# A helical minibinder against the oxoglutarate dehydrogenase inhibitor

The oxoglutarate dehydrogenase inhibitor is a small bacterial regulatory protein built around a forkhead-associated domain. The site studied here spanned a helical stretch near its N-terminus and the strands and loops on one face of the domain.

Target sequence: MSDNNGTPEPQVETTSVFRADLLKEMESSTGTAPASTGAENLPAGSALLVVKRGPNAGARFLLDQPTTTAGRHPESDIFLDDVTVSRRHAEFRINEGEFEVVDVGSLNGTYVNREPRNAQVMQTGDEIQIGKFRLVFLAGPAE

Starting binder, 78 residues in three helices: QNEEERRALAWNILFLIQRLLRRQPPEGFPAAIEAMREIFEDFLRSFPEEDREFFRRRFEKMVRRFEERAARRARRRR

Backbone model:
């Protein structure tokens, strides 16, 4: 390659490898994987939220921190940009391997499987509604 | 519409980057982060400027959270 004139730059080669890896992940994610099998490729102790309906349908968010915020505020970890979502709407929390959604004072409430909840430990397949967004929760492998 | 799809794709790329970073050995984190930053910037070039600035900030927030998580786990193994 033309960039081999003199000492090769390792970062250029590393960037090319990561670009190829990312493209492979994008093709796999958009193609043929069943919804339930996508979670098995998650890091251990993490989980996935998939936007099934609403603006940004198809977007995926990783849950891998003790607290992940959701809301219309631009600094929310999960940014749900719609007037039906409170600025600080809900939090997703990880406590000893359990994943919980907690409503933090929203105007329109937080629903799990069509039932309003102040807090709910989530299980794979649960549907979470925040405003007009409908998200599906998928737990990854245990640690 | 196109704007919503573009933003959904940006969020998905951030998710995939997070997953790939979690697979790197600790000594490789700085190089991997720089490579992913370059790739994400290339991706964002087709976006309106306000979206580029927004998602650039989201990328850097993701990096900070990733590094904080890695530091917490390293301390627990000591």
């Amino acid at each position: 390659m033309s960039d081999n004139n003199g000492t090769p730059e390792p970062q250029v080669e590393t960037t090319s490898v990561f670009r190829a890896d990312l493209l492979k992940e994008m093709e796999s994610s958009t193609g043929t994987a069943p919804a339930s099998t996508g979670a098995e490729n998650l890091p251990a102790g993490s989980a996935l939220l998939v936007v099934k309906r609403g603006p940004n349908a198809g977007a995926r968010f990783l849950l891998d921190q003790p607290t992940t915020t959701a809301g219309r505020h631009p600094e929310s970890d999960i940014f749900l940009d719609d007037v039906t979502v409170s600025r600080r709407h809900a939090e997703f929390r990880i406590n000893e391997g359990e994943f919980e959604v907690v409503d933090v004072g929203s105007l329109n409430g937080t629903y799990v499987n069509r039932e309003p909840r102040n807090a709910q430990v989530m299980q794979t397949g649960d549907e979470i509604q925040i405003g007009k967004f409908r998200l599906v929760f998928l737990a990854g492998p245990a640690e | 519409q196109n704007e919503e799809e573009r933003r959904a794709l940006a969020w998905n790329i951030l998710f995939l980057i997070q997953r790939l970073l979690r697979r790197q050995p600790p000594e490789g984190f700085p190089a991997a982060i720089e490579a992913m930053r370059e790739i994400f910037e290339d991706f964002l070039r087709s976006f309106p400027e306000e979206d580029r600035e927004f998602f650039r900030r989201r990328f850097e927030k993701m990096v900070r959270r990733f590094e904080e998580r890695a530091a917490r786990r390293a301390r627990r193994r000591r």

All structures and binding outcomes below came from prediction, and none was measured. Each trial changed the current lead, initially the starting binder, and was compared with it.

## The middle and end of helix 1

Trial 1 made the change R19D to a binder arginine that formed a salt bridge with target Glu25 and touched Asn41. Predicted binding was far weaker, and the variant could not be placed reliably on the target. Aspartate probably turned the attraction to Glu25 into repulsion.

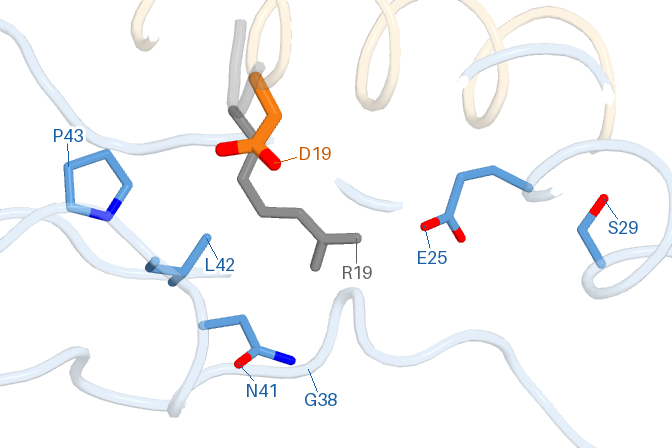
R19D near target Glu25, Asn41 and Pro43, with the old side chain gray, the new one orange and target residues blue. Here and below, any dashes link polar atoms that lie close in one sampled model; the discussion ignores those that don't recur across predictions.

In trial 2, L16P replaced a binder leucine lying against target Leu22, Glu25 and Met26. The design ranked far lower and had no dependable bound structure. Proline lacks the amide hydrogen that a helix needs, so it likely distorted helix 1 as well as removing the leucine's packing.

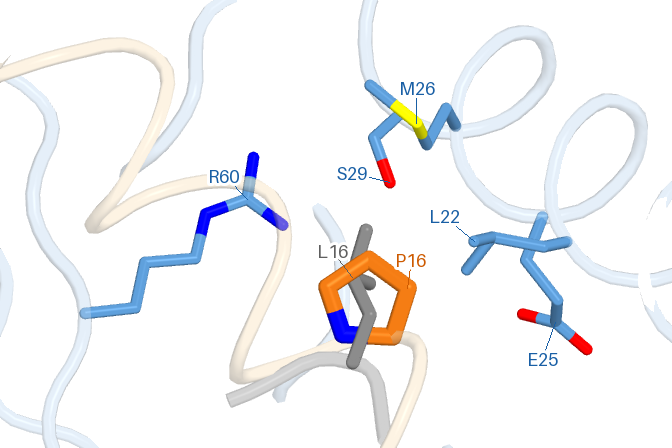
L16P beside target Leu22, Glu25 and Met26.

Trial 3 tested R22K, where the binder's arginine touched target Pro43 and paired with Asp64. This was predicted to diminish binding. Lysine kept both interactions, although binder Arg72 lost its hydrogen bond to target Gln65. The local contacts did not explain the drop.

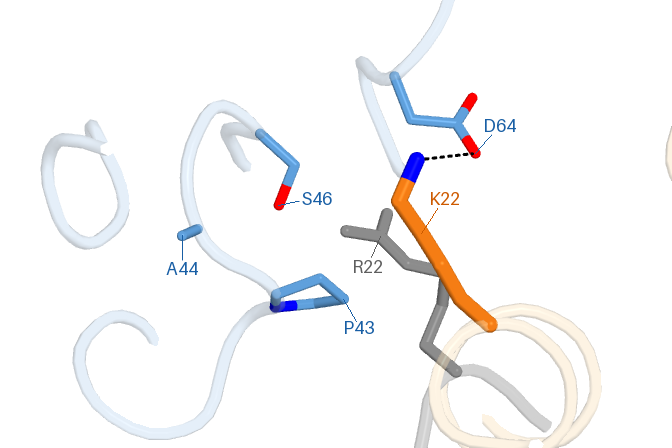
R22K with target Pro43, Ala44 and Asp64.

## Helices 2 and 3 and the start of helix 1

Trial 4 combined M36W and R72S. Binder Met36 had rested on target Phe18, and binder Arg72 had hydrogen-bonded to Gln65. The pair underperformed in silico. Tryptophan reached both Phe18 and Leu22, but binder Ile17 lost touch with Leu22, and serine made no lasting contact. Crowding by the large ring or the missing hydrogen bond could have been responsible.

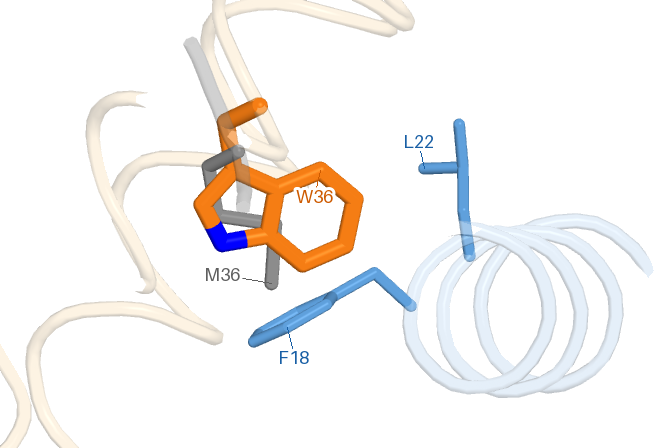
M36W next to target Phe18 and Leu22.

Trial 5 paired A8Q, at a binder alanine touching target Asn56, with K61R, at a lysine salt-bridged to target Asp77. The variant was predicted to bind much worse, and its position on the target was uncertain. Glutamine may have been too long for the alanine's space, or arginine may have fitted poorly despite keeping the charge.

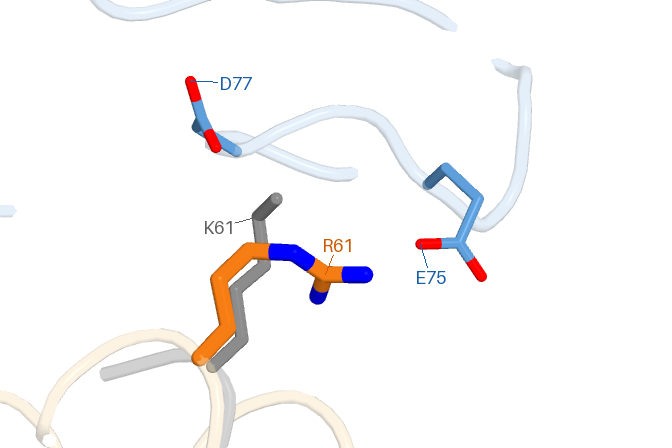
K61R near target Glu75 and Asp77, with the variant overlaid on the earlier design's pose.

The change in trial 6 was E4V, at a binder glutamate lying against target Pro55. It ranked lower. Valine only grazed Pro55, perhaps being too short for the distance, and it is also less suited to a helix than glutamate.

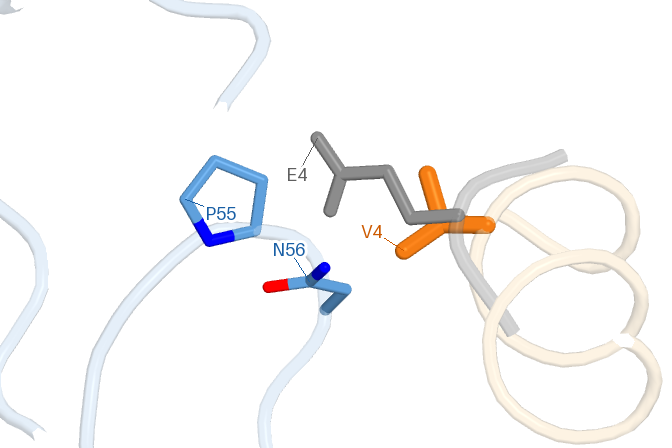
E4V beside target Pro55 and Asn56.

In trial 7, F54Y added a hydroxyl to the binder ring that met target Phe79. Predicted binding was much weaker, with no trustworthy model of the complex. The hydroxyl may have lacked room or a hydrogen-bond partner in this nonpolar contact.

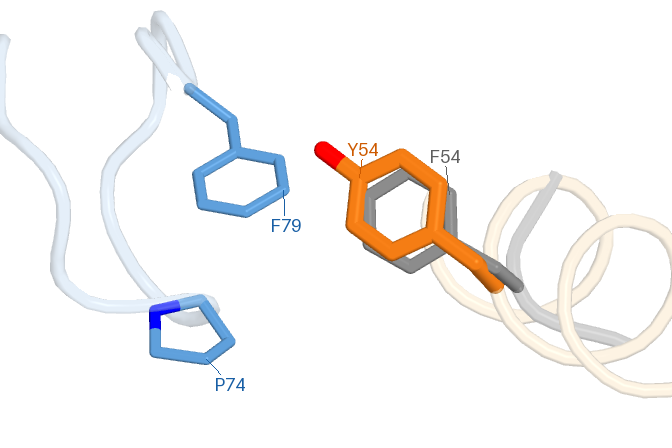
F54Y with target Pro74 and Phe79.

## Helix 1 and the target's acidic helix face

Trial 8 returned to binder Arg19, the partner of target Glu25 and Asn41, with R19S. This change was predicted to diminish binding. Serine held no persistent contact, and the salt bridge between binder Asp42 and the target's own Arg19 also disappeared. Removing the positive charge cost less than reversing it had, consistent with an attraction to Glu25.

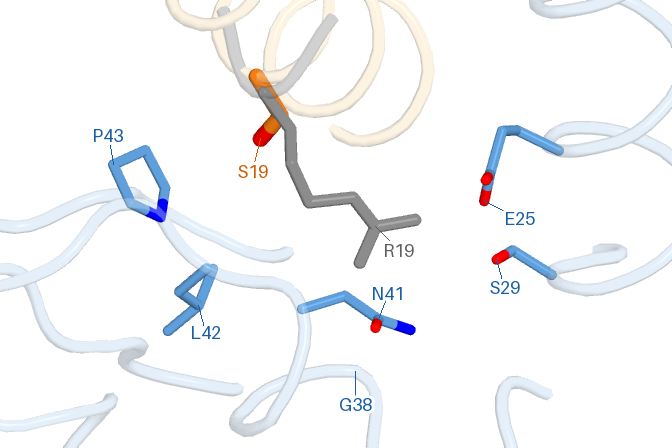
R19S near target Glu25, Asn41 and Pro43.

Trial 9 introduced L20R at a binder leucine touching target Asp21 and Leu22. The variant outperformed the current lead in silico and took its place. Arginine lay along target Phe18 and formed a salt bridge with Asp21, while some nonpolar contacts elsewhere lapsed, including binder Ile17 with target Leu22. A long chain with a charged tip probably suited this mixed aromatic and acidic surface better than leucine did.

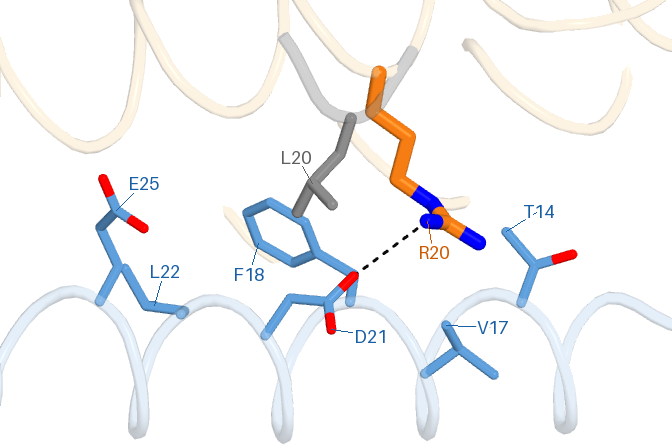
L20R among target Phe18, Asp21, Leu22 and Glu25.

## Helix 3 and the Pro74 to Asp77 loop

Trial 10 made R58L on the lead carrying L20R. Binder Arg58 had donated hydrogen bonds to the backbone of target Pro74, Ser76 and Asp77. The design ranked far lower, and no convincing binding mode emerged. Leucine could not supply those bonds, and it likely pressed a bulky nonpolar group against the polar loop.

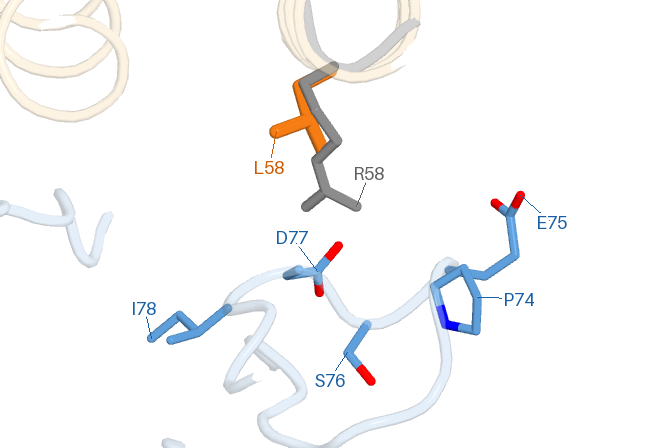
R58L by target Pro74, Ser76 and Asp77, with the variant overlaid on the earlier design's pose.

Trial 11 joined A31P with K61E. Binder Ala31 had no regular target contact, while Lys61 bonded to the backbone of target Glu75 and paired with Asp77. The variant was predicted to bind far worse and could not be positioned with confidence. Glutamate beside an acidic loop was a plausible cause, though proline could also have disturbed helix 2.

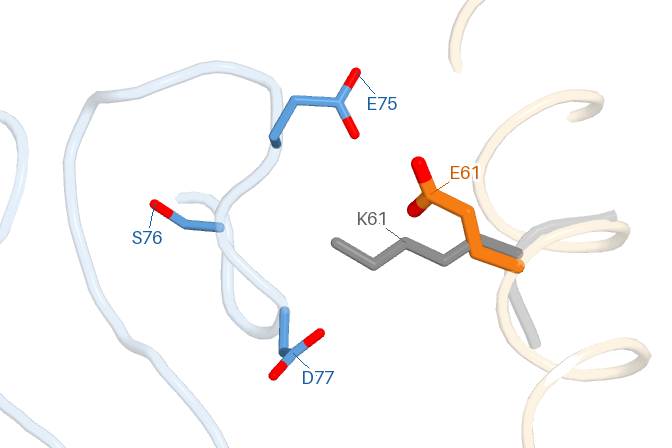
K61E near target Glu75, Ser76 and Asp77, with the variant overlaid on the earlier design's pose.

Trial 12 combined W11F and R58T. Binder Trp11 had covered target Ala59, Phe61 and Phe79, and Arg58 had held the loop backbone. Predicted binding was weaker. Phenylalanine retained only Phe61, and threonine did not engage the target, so either change could have contributed. The drop was milder than with R58L, suggesting that lost hydrogen bonds were only part of leucine's cost.

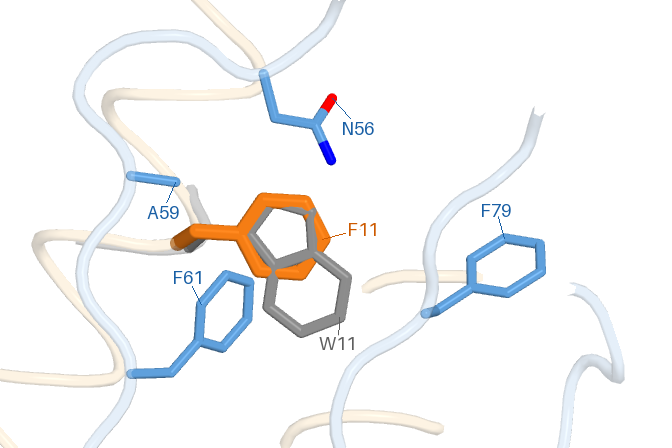
W11F with target Ala59, Phe61 and Phe79.

## The polar rim

In trial 13, D42Q neutralized the binder aspartate paired with target Arg19. The design ranked about level with the current lead and was not kept. Glutamine found no stable partner, and binder Arg23 lost its bond to the backbone of target Asn41. Both interactions may have been exposed enough for water to replace them cheaply.

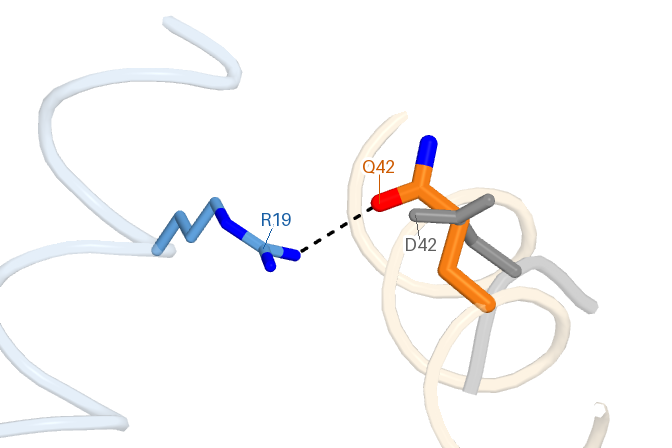
D42Q beside target Arg19.

Trial 14 tested R23Y with E34D. Binder Arg23 had bonded to the backbone of target Asn41, whereas Glu34 made no consistent contact. Predicted binding was essentially unchanged, and the current lead stayed. Tyrosine settled against target Pro43, possibly making up for the hydrogen bond, and aspartate remained out of contact.

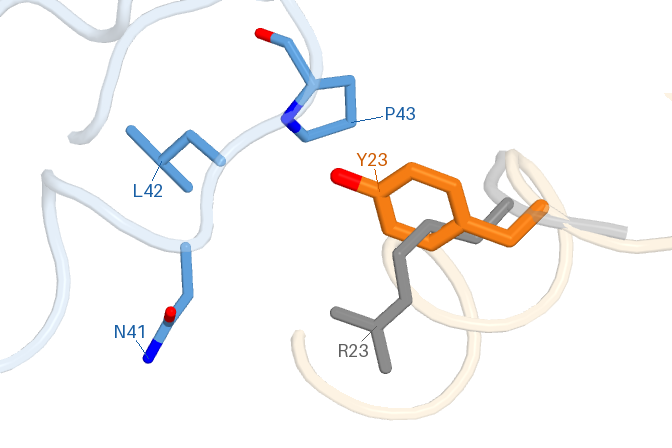
R23Y near target Asn41, Leu42 and Pro43.

## The acidic loop and the length of helix 1

Trial 15 made R58K, again at the binder arginine bonded to the backbone of target Pro74, Ser76 and Asp77. The change was predicted to boost binding and was carried forward with L20R. Lysine kept the bonds to Pro74 and Ser76, and binder Phe54 gained contact with Pro74. Unlike leucine or threonine, lysine offered a long, positively charged donor, and its compact tip may have let the loop sit closer.

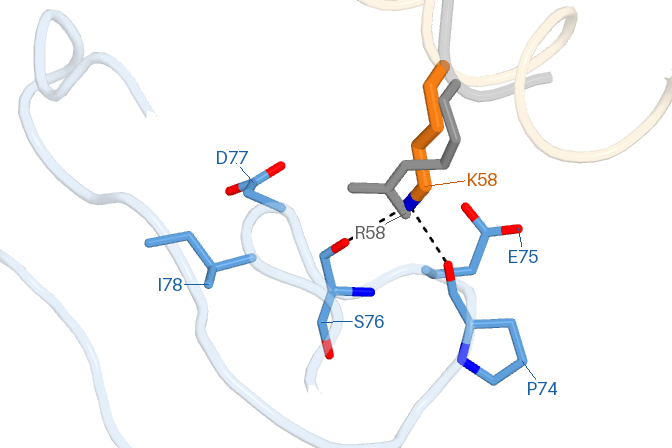
R58K with target Pro74, Ser76 and Asp77.

Trial 16 brought A8T and I17Y together. Binder Ala8 had touched target Asn56, and Ile17 no longer held a target contact. The variant ranked higher and became the current lead. Threonine lay against target Gly58 and Ala59, and tyrosine reached Leu22. Binder Arg20 added a salt bridge to target Glu25, and binder Ile39 gained Leu23 and Met26, although a few contacts lapsed, including binder Leu16 with target Leu22. Fuller coverage of the target's helix may have helped, but neither change was tested alone.

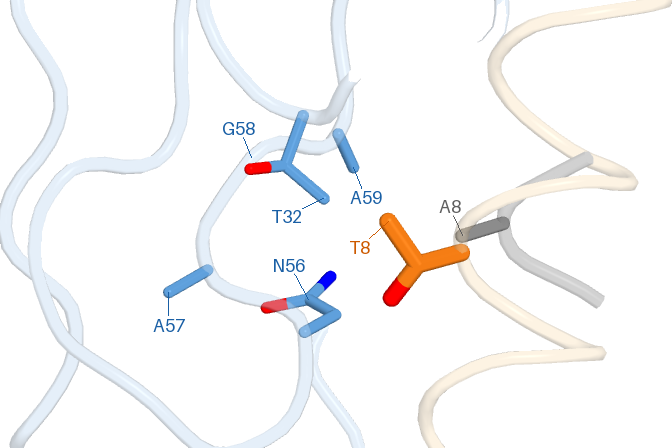
A8T beside target Asn56, Gly58 and Ala59.

Trial 17 combined L16P and R19V. Binder Leu16 now touched target Met26 and Ser29, while binder Arg19 paired with Glu25 and lay against Pro43. The design underperformed by a wide margin in silico, with no reliable bound arrangement, and was dropped. Proline alone had been similarly damaging in trial 2, and valine's inability to form the salt bridge may have added to the loss.

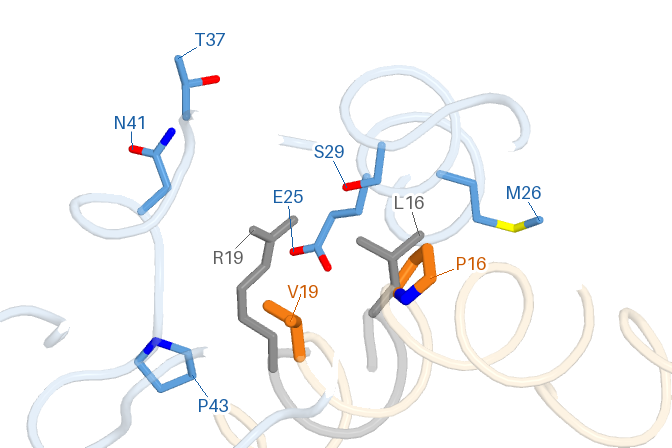
L16P and R19V near target Glu25, Met26, Ser29 and Pro43.

## The whole interface

The best design was the one from trial 16, carrying A8T, I17Y, L20R and R58K. It ranked far higher than the starting binder, and its interface was predicted with confidence.

Final binder: QNEEERRTLAWNILFLYQRRLRRQPPEGFPAAIEAMREIFEDFLRSFPEEDREFFRRKFEKMVRRFEERAARRARRRR

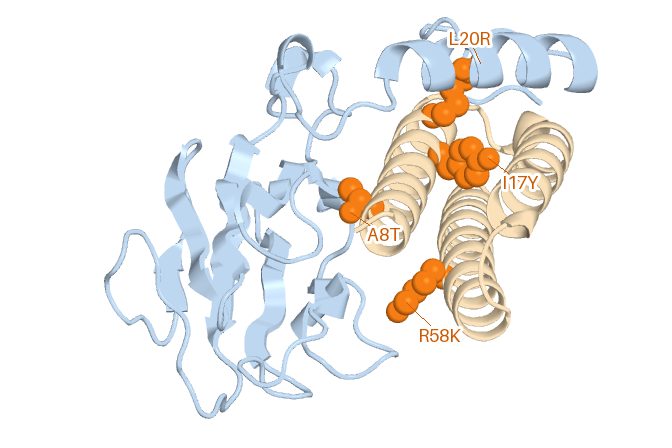
The final complex, with the target pale blue, the binder pale orange and the side chains that differ from the start as orange spheres.

The predictions favored an unbroken helix 1 bridging the target's strands and its helical stretch. Binder Trp11 and Phe54 met target Phe79, with Phe54 preferred over tyrosine, and Leu16 lay against target Met26. Thr8 and Tyr17 were favored as a pair. Binder Phe15, against target Leu42, Leu48 and Leu62, Asn12, bonded to the strand backbone, and Ile39, against the target's helix, also carried modelled contacts but were never varied.

Around this core, the predictions favored long, positively charged binder side chains: Arg19 and Arg20 for target Glu25 and Asp21, Arg22 for Asp64, and Lys58 for the backbone of Pro74 and Ser76. Binder Lys61 paired with target Asp77, though it was only changed alongside other residues. Arginine and lysine were not interchangeable, since position 22 preferred the first and position 58 the second.

Binder positions 23, 34 and 42 tolerated the changes tried. The predictions argued against proline in the middle of helix 1, negative charge facing the target's acidic residues, leucine against the polar loop, and shorter side chains that fell out of reach, such as valine at position 4 or serine at position 19.